# Mutating a nanobody against CutA

The target is the bacterial divalent-cation tolerance protein CutA.

Target sequence: MALLPGPVADGDVLQVFTTLPAAEDAERLARALVESGQAACVQVAGPINSTYRWQGRVEHTREWLCLVKTDRRHWPALEQAVLRLHPYDTPELIAVPVVAGNRRYLDWLASVMAGGGQEE

Starting nanobody, numbered sequentially along the chain: QVQLQESGGGLVQPGGSLRLSCAASGSISDINPMGWYRQVPGKERELVATIKSSGSTIFADSARGRFTISRGNAKNTVYLQMNNLKPEDTAVYYCWSFTKPGGGVQTWGQGTQVTVSS

In silico complex, binder last:
Amino acid sequence: MALLPGPVADGDVLQVFTTLPAAEDAERLARALVESGQAACVQVAGPINSTYRWQGRVEHTREWLCLVKTDRRHWPALEQAVLRLHPYDTPELIAVPVVAGNRRYLDWLASVMAGGGQEE
Amino acid sequence: QVQLQESGGGLVQPGGSLRLSCAASGSISDINPMGWYRQVPGKERELVATIKSSGSTIFADSARGRFTISRGNAKNTVYLQMNNLKPEDTAVYYCWSFTKPGGGVQTWGQGTQVTVSS
Repeated sequence: MALLPGPVADGDVLQVFTTLPAAEDAERLARALVESGQAACVQVAGPINSTYRWQGRVEHTREWLCLVKTDRRHWPALEQAVLRLHPYDTPELIAVPVVAGNRRYLDWLASVMAGGGQEE
Repeated sequence: QVQLQESGGGLVQPGGSLRLSCAASGSISDINPMGWYRQVPGKERELVATIKSSGSTIFADSARGRFTISRGNAKNTVYLQMNNLKPEDTAVYYCWSFTKPGGGVQTWGQGTQVTVSS
């Protein structure tokens, strides 16, 4: 049974999440990923409240969230770029597959990512 | 718990230099990323420089070429050397450190004022 009508072309679109300690960090990362062709778009949201357990305590902090649209082909280069540009040693950097979406939007995304594979 | 103590801020003329220091203490057992952010009243904090546990560094464009960041012999101390200071560098400079995989735990110092005025 199909989960939704119009499955994603290529099946390889990724929604990627990472969090950064300041708005400027998130904005810098967003520009770099789009300009290098490693992401079709990046949305920056924030501040968000991060709650987590660390060394026996529940901690709270403010962070900024990057929502990155890319594909599986670009994932290795995107991961390396994020690790290079991110101020944390071990940033949260996770991806989920896009299983369905607006077809015209997904076609646009695929076309941008195909062009982003140009030599440079 | 990690505690950060900053020093070295002050008033300088344009073109001058300052060296900021940050010492981490408390529950720090390994080399952690440390660095500097700054804040001008009415604006969000912005990156100045970070030195990661590997020794690699990240600089804001405004700082590149004028500032350097280094770690002292003790793994829990970092220095920010600021050269060729400009009035737009005036801000409160905050040291920060990060200790947890995945982010989230941020320790900020109290801040040190840097004022660059003619």

Every structure described here, and every gain, loss or lack of change, is computed rather than measured.

## Variant 1: T50V + S53L + G102Y

In the binder's CDR2, T50 rests on target P87 and S53 hydrogen-bonds to target D89, while G102 in CDR3 pairs backbone to backbone with target T90. The combination is predicted to be tolerated, with no clear gain, so the starting design remains the current lead. V50 still meets P87, L53 keeps only the backbone bond to D89, and Y102 trades its bond to T90 for packing, which may offset the losses.

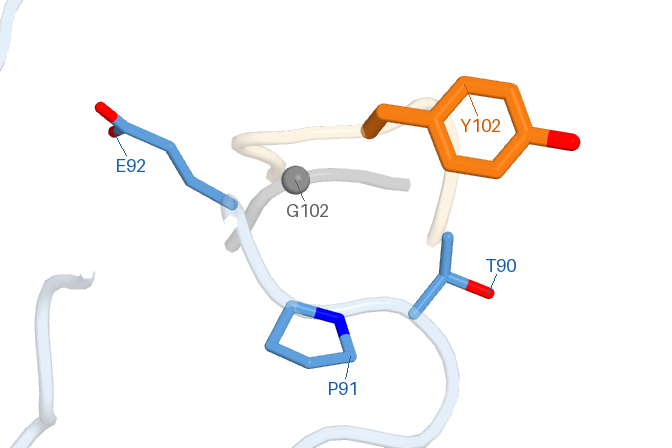
G102Y beside target T90, P91 and E92, with the old side chain in gray, the new one in orange and target residues in blue. Dashes in these pictures mark polar contacts in a single prediction; the text counts only contacts that most of the models share.

## Variant 2: F98N

F98 in CDR3 lies against target Y88. With asparagine here, predicted affinity rises, and the variant becomes the current lead. N98 still touches Y88, binder P33 joins it there, and binder D30 gains a hydrogen bond to target Q55. The smaller, polar side chain may let neighboring loops settle differently.

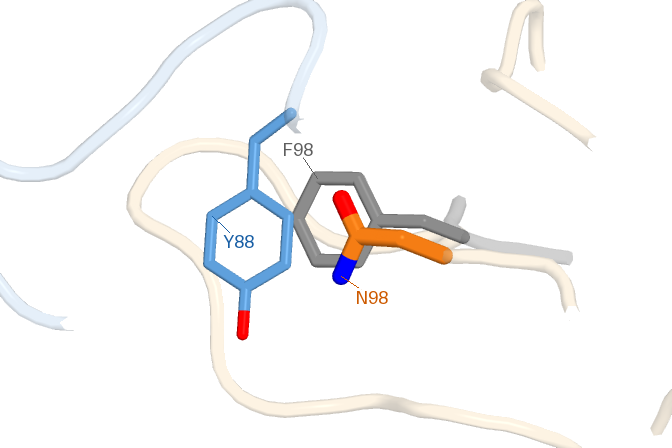
F98N beside target Y88.

## Variant 3: I31N + T99Y + G104S

I31 in CDR1 has no stable partner. In CDR3, T99 grazes target W54 and the backbone of G104 bonds to target Y52. This variant ranks lower than the current lead. Y99 and S104 pack on W54 and Y52 respectively, but binder K100 leaves Y52 and P101 leaves W54, suggesting that the added bulk displaces existing contacts.

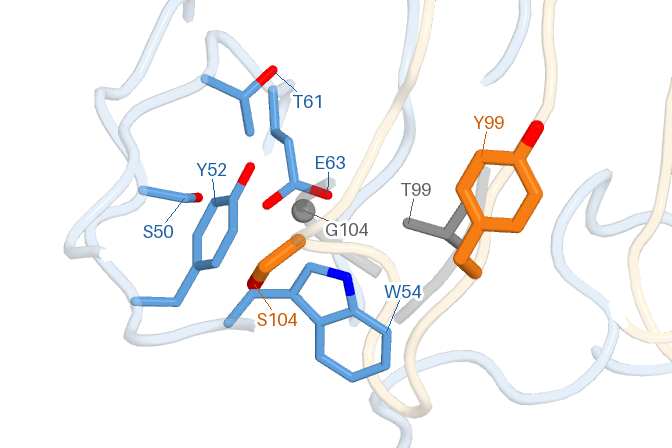
G104S and T99Y with target Y52, W54 and E63.

## Variant 4: P33S + G103Y + G104P

P33 in CDR1 sits against target Y88 and D89. G103 brushes target E63, Y88 and T90, and G104 bonds to Y52. The predicted effect is negative. S33 bonds to the backbone of target P87 and Y103 reaches W54, but the backbone bonds from binder positions 104 and 105 to Y52 disappear. Proline is rigid and has no amide hydrogen, which could contribute.

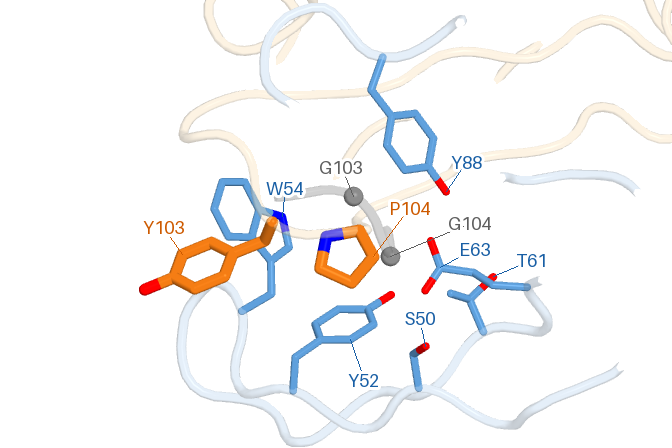
G104P and G103Y with target Y52, W54 and Y88.

## Variant 5: P33R + T50V + V105I

Binder P33 contacts target Y88 and D89, T50 only skims P87, and V105 in CDR3 lies on Y52 and W54. The calculation disfavors this variant. R33 forms a salt bridge with D89 and bonds to the target backbone from H86 to Y88, while I105 adds packing on E59. However, binder K52 loses its bonds to the backbone of L83 and H86, so arginine may be displacing a well-placed lysine.

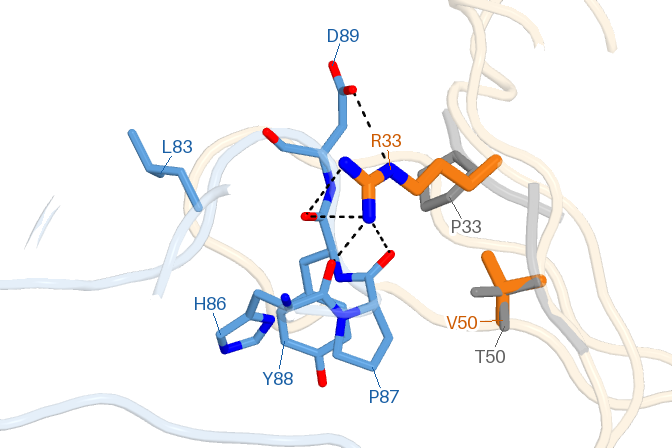
P33R and T50V with target H86, P87, Y88 and D89.

## Variant 6: D30I + N98I + Q106H

D30 in CDR1 bonds to target Q55, and N98 touches Y88. Q106 in CDR3 packs on target P21 and bonds to T61 and the R62 backbone. Predicted affinity falls. I98 and H106 preserve the packing, but the hydrogen bonds at positions 30 and 106 are gone, a plausible source of the decline.

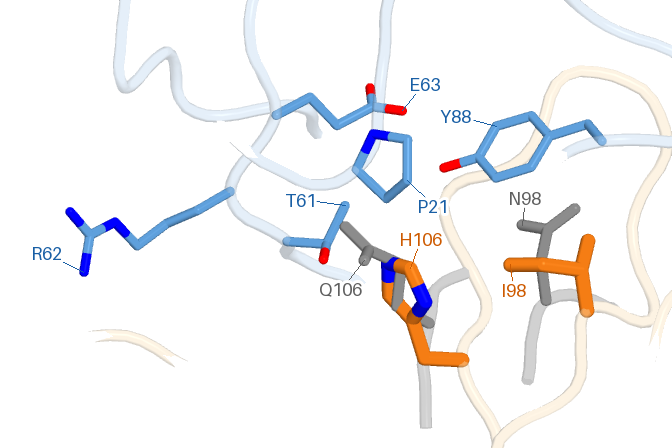
Q106H and N98I with target P21, T61, R62 and Y88.

## Variant 7: I58F + G104R

I58 in CDR2 leans on target L85, and G104 bonds to Y52 through its backbone. Enlarging both is predicted to be severely damaging. The model cannot place the nanobody reliably, so there are no contacts to show which mutation is responsible.

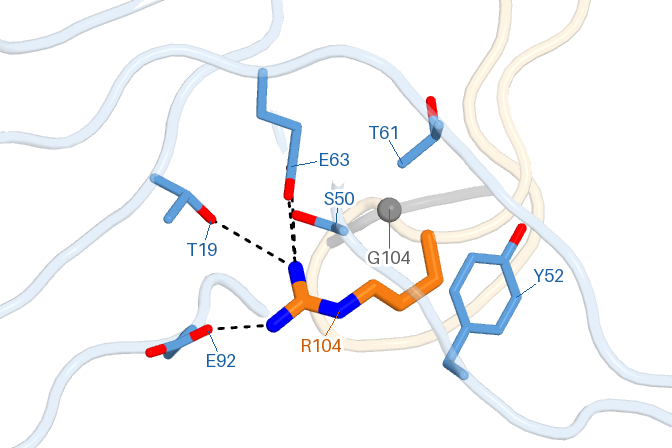
G104R with target T19, Y52, E63 and E92.

## Variant 8: D30S

Binder D30 hydrogen-bonds to target Q55. The predicted effect of serine is neutral, and the current lead stays. S30 finds no lasting partner, and binder Q106 loses its bond to T61, which suggests that neither bond is essential.

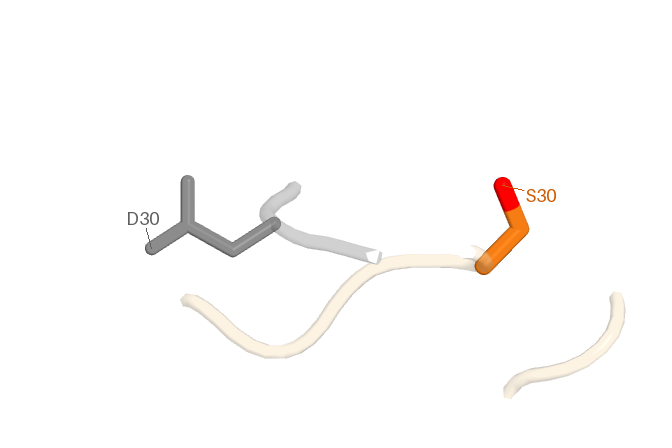
D30S, with the old binder laid onto the new pose and no target residue near enough to draw.

## Variant 9: S27D + P33Y + S53N

S27 in CDR1 just reaches target Q55, P33 rests on Y88 and D89, and S53 bonds to D89. The variant ranks far lower, and no dependable binding geometry emerges. Crowding around D89 by two larger side chains is possible, though unconfirmed.

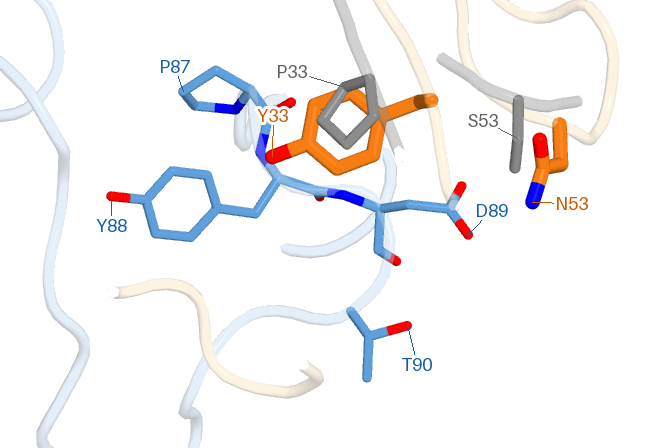
P33Y and S53N with target P87, Y88, D89 and T90.

## Variant 10: S27R + P33E + I58F

These mutations replace the binder's light contact with target Q55, its proline against Y88 and D89, and its isoleucine on L85. Predicted affinity falls sharply, and the arrangement of the complex becomes uncertain. A glutamate near D89 could be repelled, but I58F also appears in variant 7, so the cause is unresolved.

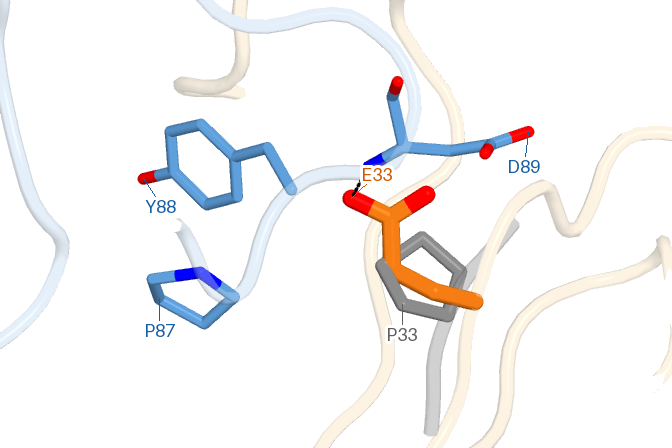
P33E with target P87, Y88 and D89.

## Variant 11: G103L + G104L

Binder G103 lies loosely by target E63, Y88 and T90, and G104 bonds to Y52. The double leucine ranks lower. L103 packs on T90 and P91, and L104 on Y52, but the backbone bond is lost and binder K100 and P101 give up contacts. Hydrophobic bulk seems a poor exchange for the loop's earlier fit.

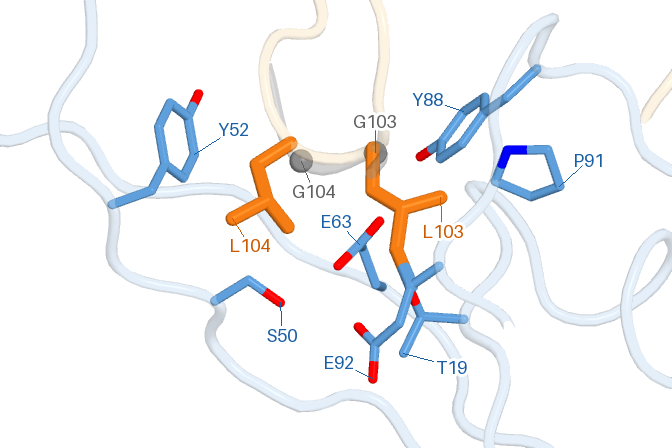
G103L and G104L with target Y52, P91 and E92.

## Variant 12: N98T + K100H + Q106R

In CDR3, N98 touches target Y88, K100 lies across Y52 and W54, and Q106 engages P21, T61 and R62. The calculation strongly disfavors the combination. H100 keeps the aromatic contacts, but R106 swaps the former hydrogen bonds for one to the P21 backbone. Both T98 and binder P33 lose Y88, and that uncovering may be part of the cost.

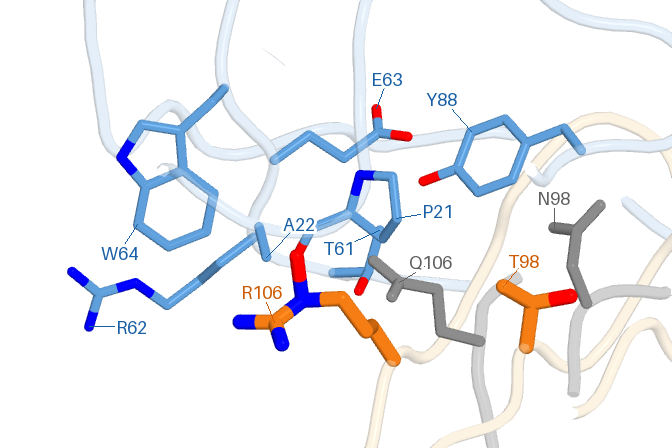
Q106R and N98T with target P21, T61, R62 and Y88.

## Variant 13: T99S + G104H

Binder T99 makes only glancing contact with target W54, and G104 offers just its backbone to Y52. The pair is predicted to be advantageous and joins F98N in the current lead. S99 packs on W54, while H104 lies against Y52 and hydrogen-bonds to target T19, E63 and E92. A ring that can both pack and donate hydrogen bonds suits this aromatic, acidic patch, although neither mutation is tested alone.

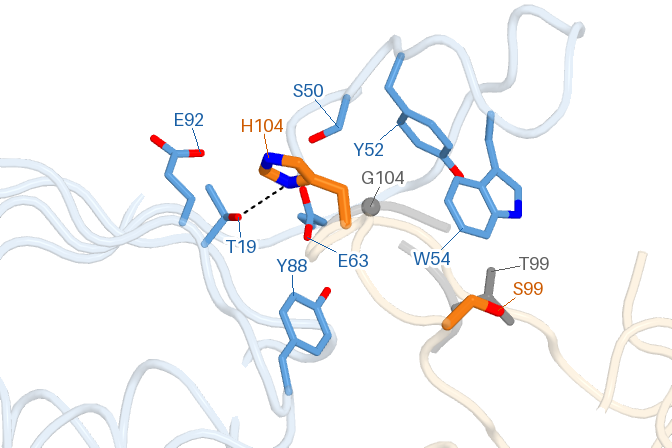
G104H and T99S with target T19, Y52, W54, E63 and E92.

## Variant 14: N98M + H104L

N98 contacts target Y88, and H104 ties together T19, Y52, E63 and E92. The predicted effect is strongly negative. M98 still meets Y88, but L104 retains only Y52. Leucine cannot hydrogen-bond to the glutamates, which probably accounts for some of the drop.

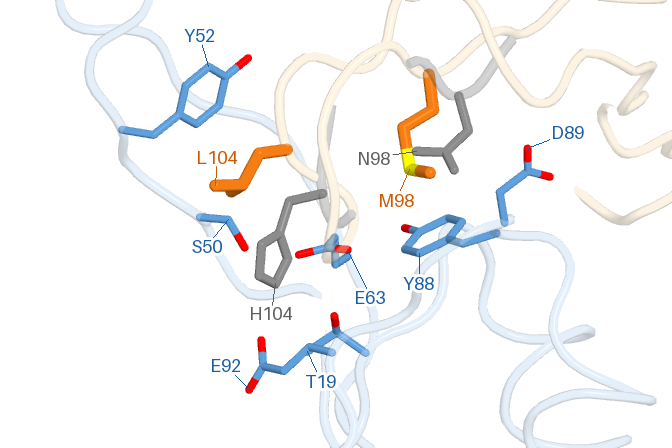
H104L and N98M with target Y52, E63, Y88 and E92.

## Variant 15: P33D

In the current lead, P33 packs on target D89. This single mutation ranks far lower. D33 bonds to the D89 backbone and touches Y88, but it brings two negative charges together, and binder N98 loses Y88. Repulsion is the likely explanation, and it may also apply to P33E in variant 10.

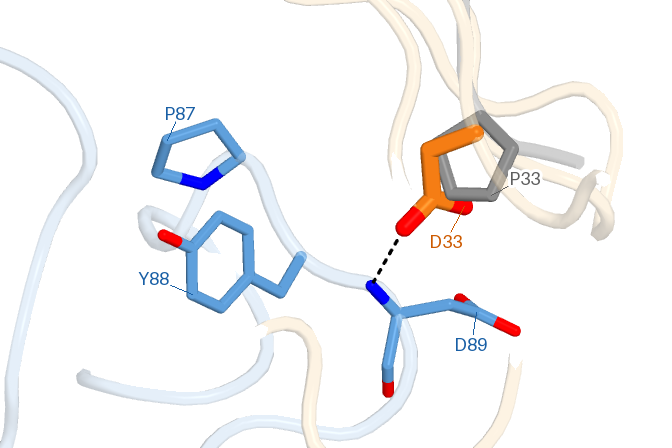
P33D with target P87, Y88 and D89.

## Variant 16: S53L + N98L + Q106S

Binder S53 bonds to target D89 and N98 touches Y88. Q106 now packs on P21 and Y88 and bonds to T61, R62 and Y88. Predicted affinity falls steeply, leaving no trustworthy model of the complex. S53L is tolerated in variant 1, so the other mutations or the changed background may matter more.

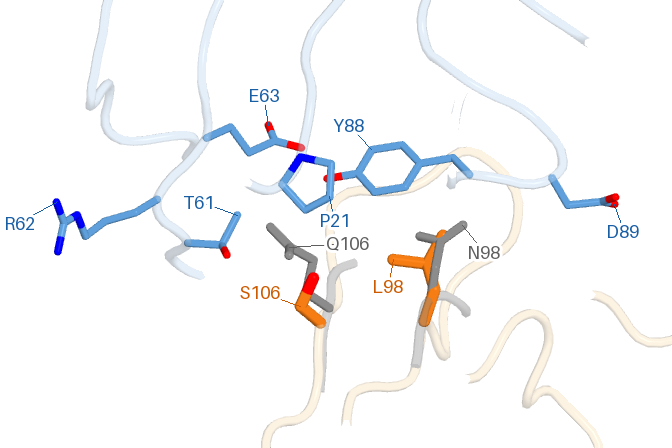
Q106S and N98L with target P21, T61, Y88 and D89.

## Variant 17: S53F + P101E + H104F

S53 bonds to target D89, P101 in CDR3 rests on W54, and H104 occupies the patch around E63 and E92. The set is predicted to be highly damaging. E101 stays on W54, but F53 has no consistent contact and F104 keeps only Y52. As with leucine, packing at position 104 apparently cannot replace histidine's polar contacts, though the other mutations may share the cost.

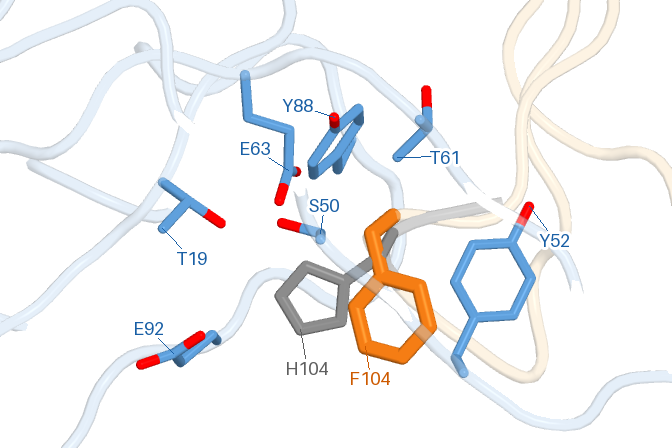
H104F with target T19, Y52, E63 and E92.

## Variant 18: S99E

Binder S99 sits against target W54. Glutamate ranks about level with it, so the current lead keeps serine. E99 also packs on W54, suggesting room here for a longer, charged side chain.

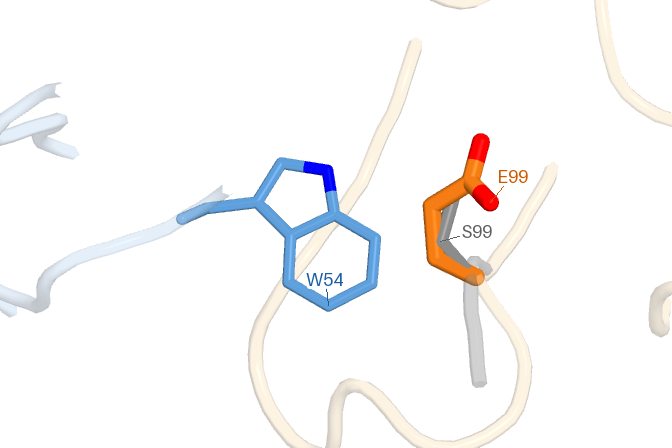
S99E beside target W54.

## Variant 19: N32G + P33A + Q106N

N32 in CDR1 lacks a regular partner, P33 packs on target D89, and Q106 spans P21, T61, R62 and Y88. The calculation favors this variant, and all three mutations are kept. G32 and A33 only brush the target near D89, while N106 packs on and bonds to Y88 alone. Binder D30 meets W54 and regains Q55, and framework L47 reaches D25. Smaller residues may let the binder seat better, but their contributions cannot be separated.

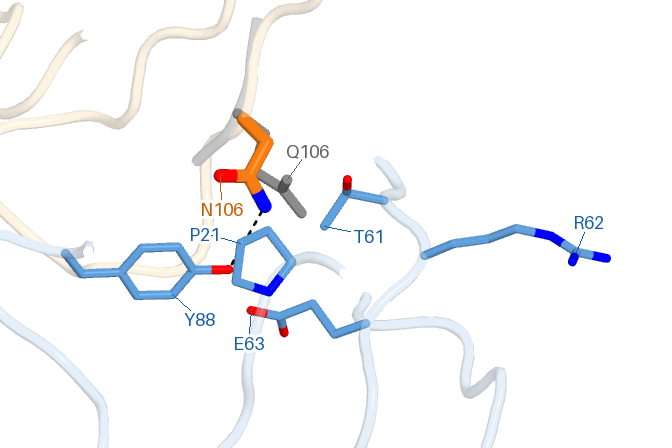
Q106N with target P21, T61, R62 and Y88.

## The resulting design

The best design carries N32G + P33A + F98N + T99S + G104H + Q106N. It ranks far higher than the start, and its predicted interface is confident.

Final sequence: QVQLQESGGGLVQPGGSLRLSCAASGSISDIGAMGWYRQVPGKERELVATIKSSGSTIFADSARGRFTISRGNAKNTVYLQMNNLKPEDTAVYYCWSNSKPGGHVNTWGQGTQVTVSS

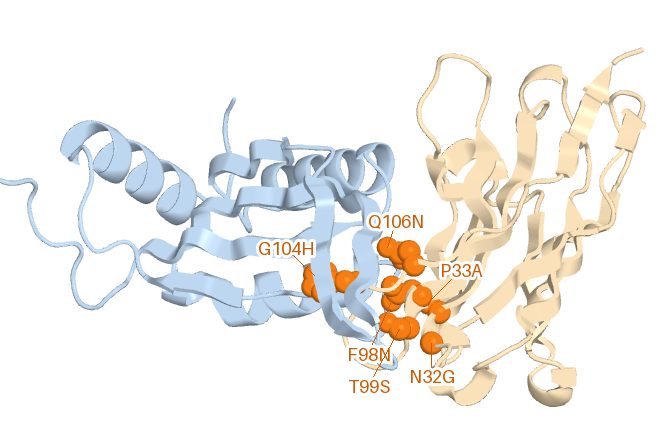
The final complex, with the target in pale blue, the binder in pale orange and side chains that differ from the start as orange spheres.

## What CutA asks of a binder

The predictions favor close coverage of the target loop from H86 to T90. Binder W96 packs on P87 and Y88, and asparagines at 98 and 106 meet Y88, with the gain at 98 shown by a single mutation. In CDR2, K52 bonds to the backbone of L83 and H86, S53 bonds to D89, and I58 packs from L85 to P87. Framework Y37, E46 and L47 extend the interface over target A22 to R28.

At the patch formed by target Y52, E63 and E92, the predictions favor histidine at binder position 104, which in the final model packs on all three and bonds to E63. Beside it, V105 covers Y52 and W54, and G103 pairs with the T90 backbone. Positions 30 and 99 appear more forgiving.

Near target D89, the calculation prefers a small, uncharged residue at binder position 33 and clearly disfavors aspartate. Large side chains at 33 or 103, phenylalanine at 58, and hydrophobic replacements for N98 or H104 occur only in lower-ranked combinations, so they are best avoided, though their individual costs are uncertain.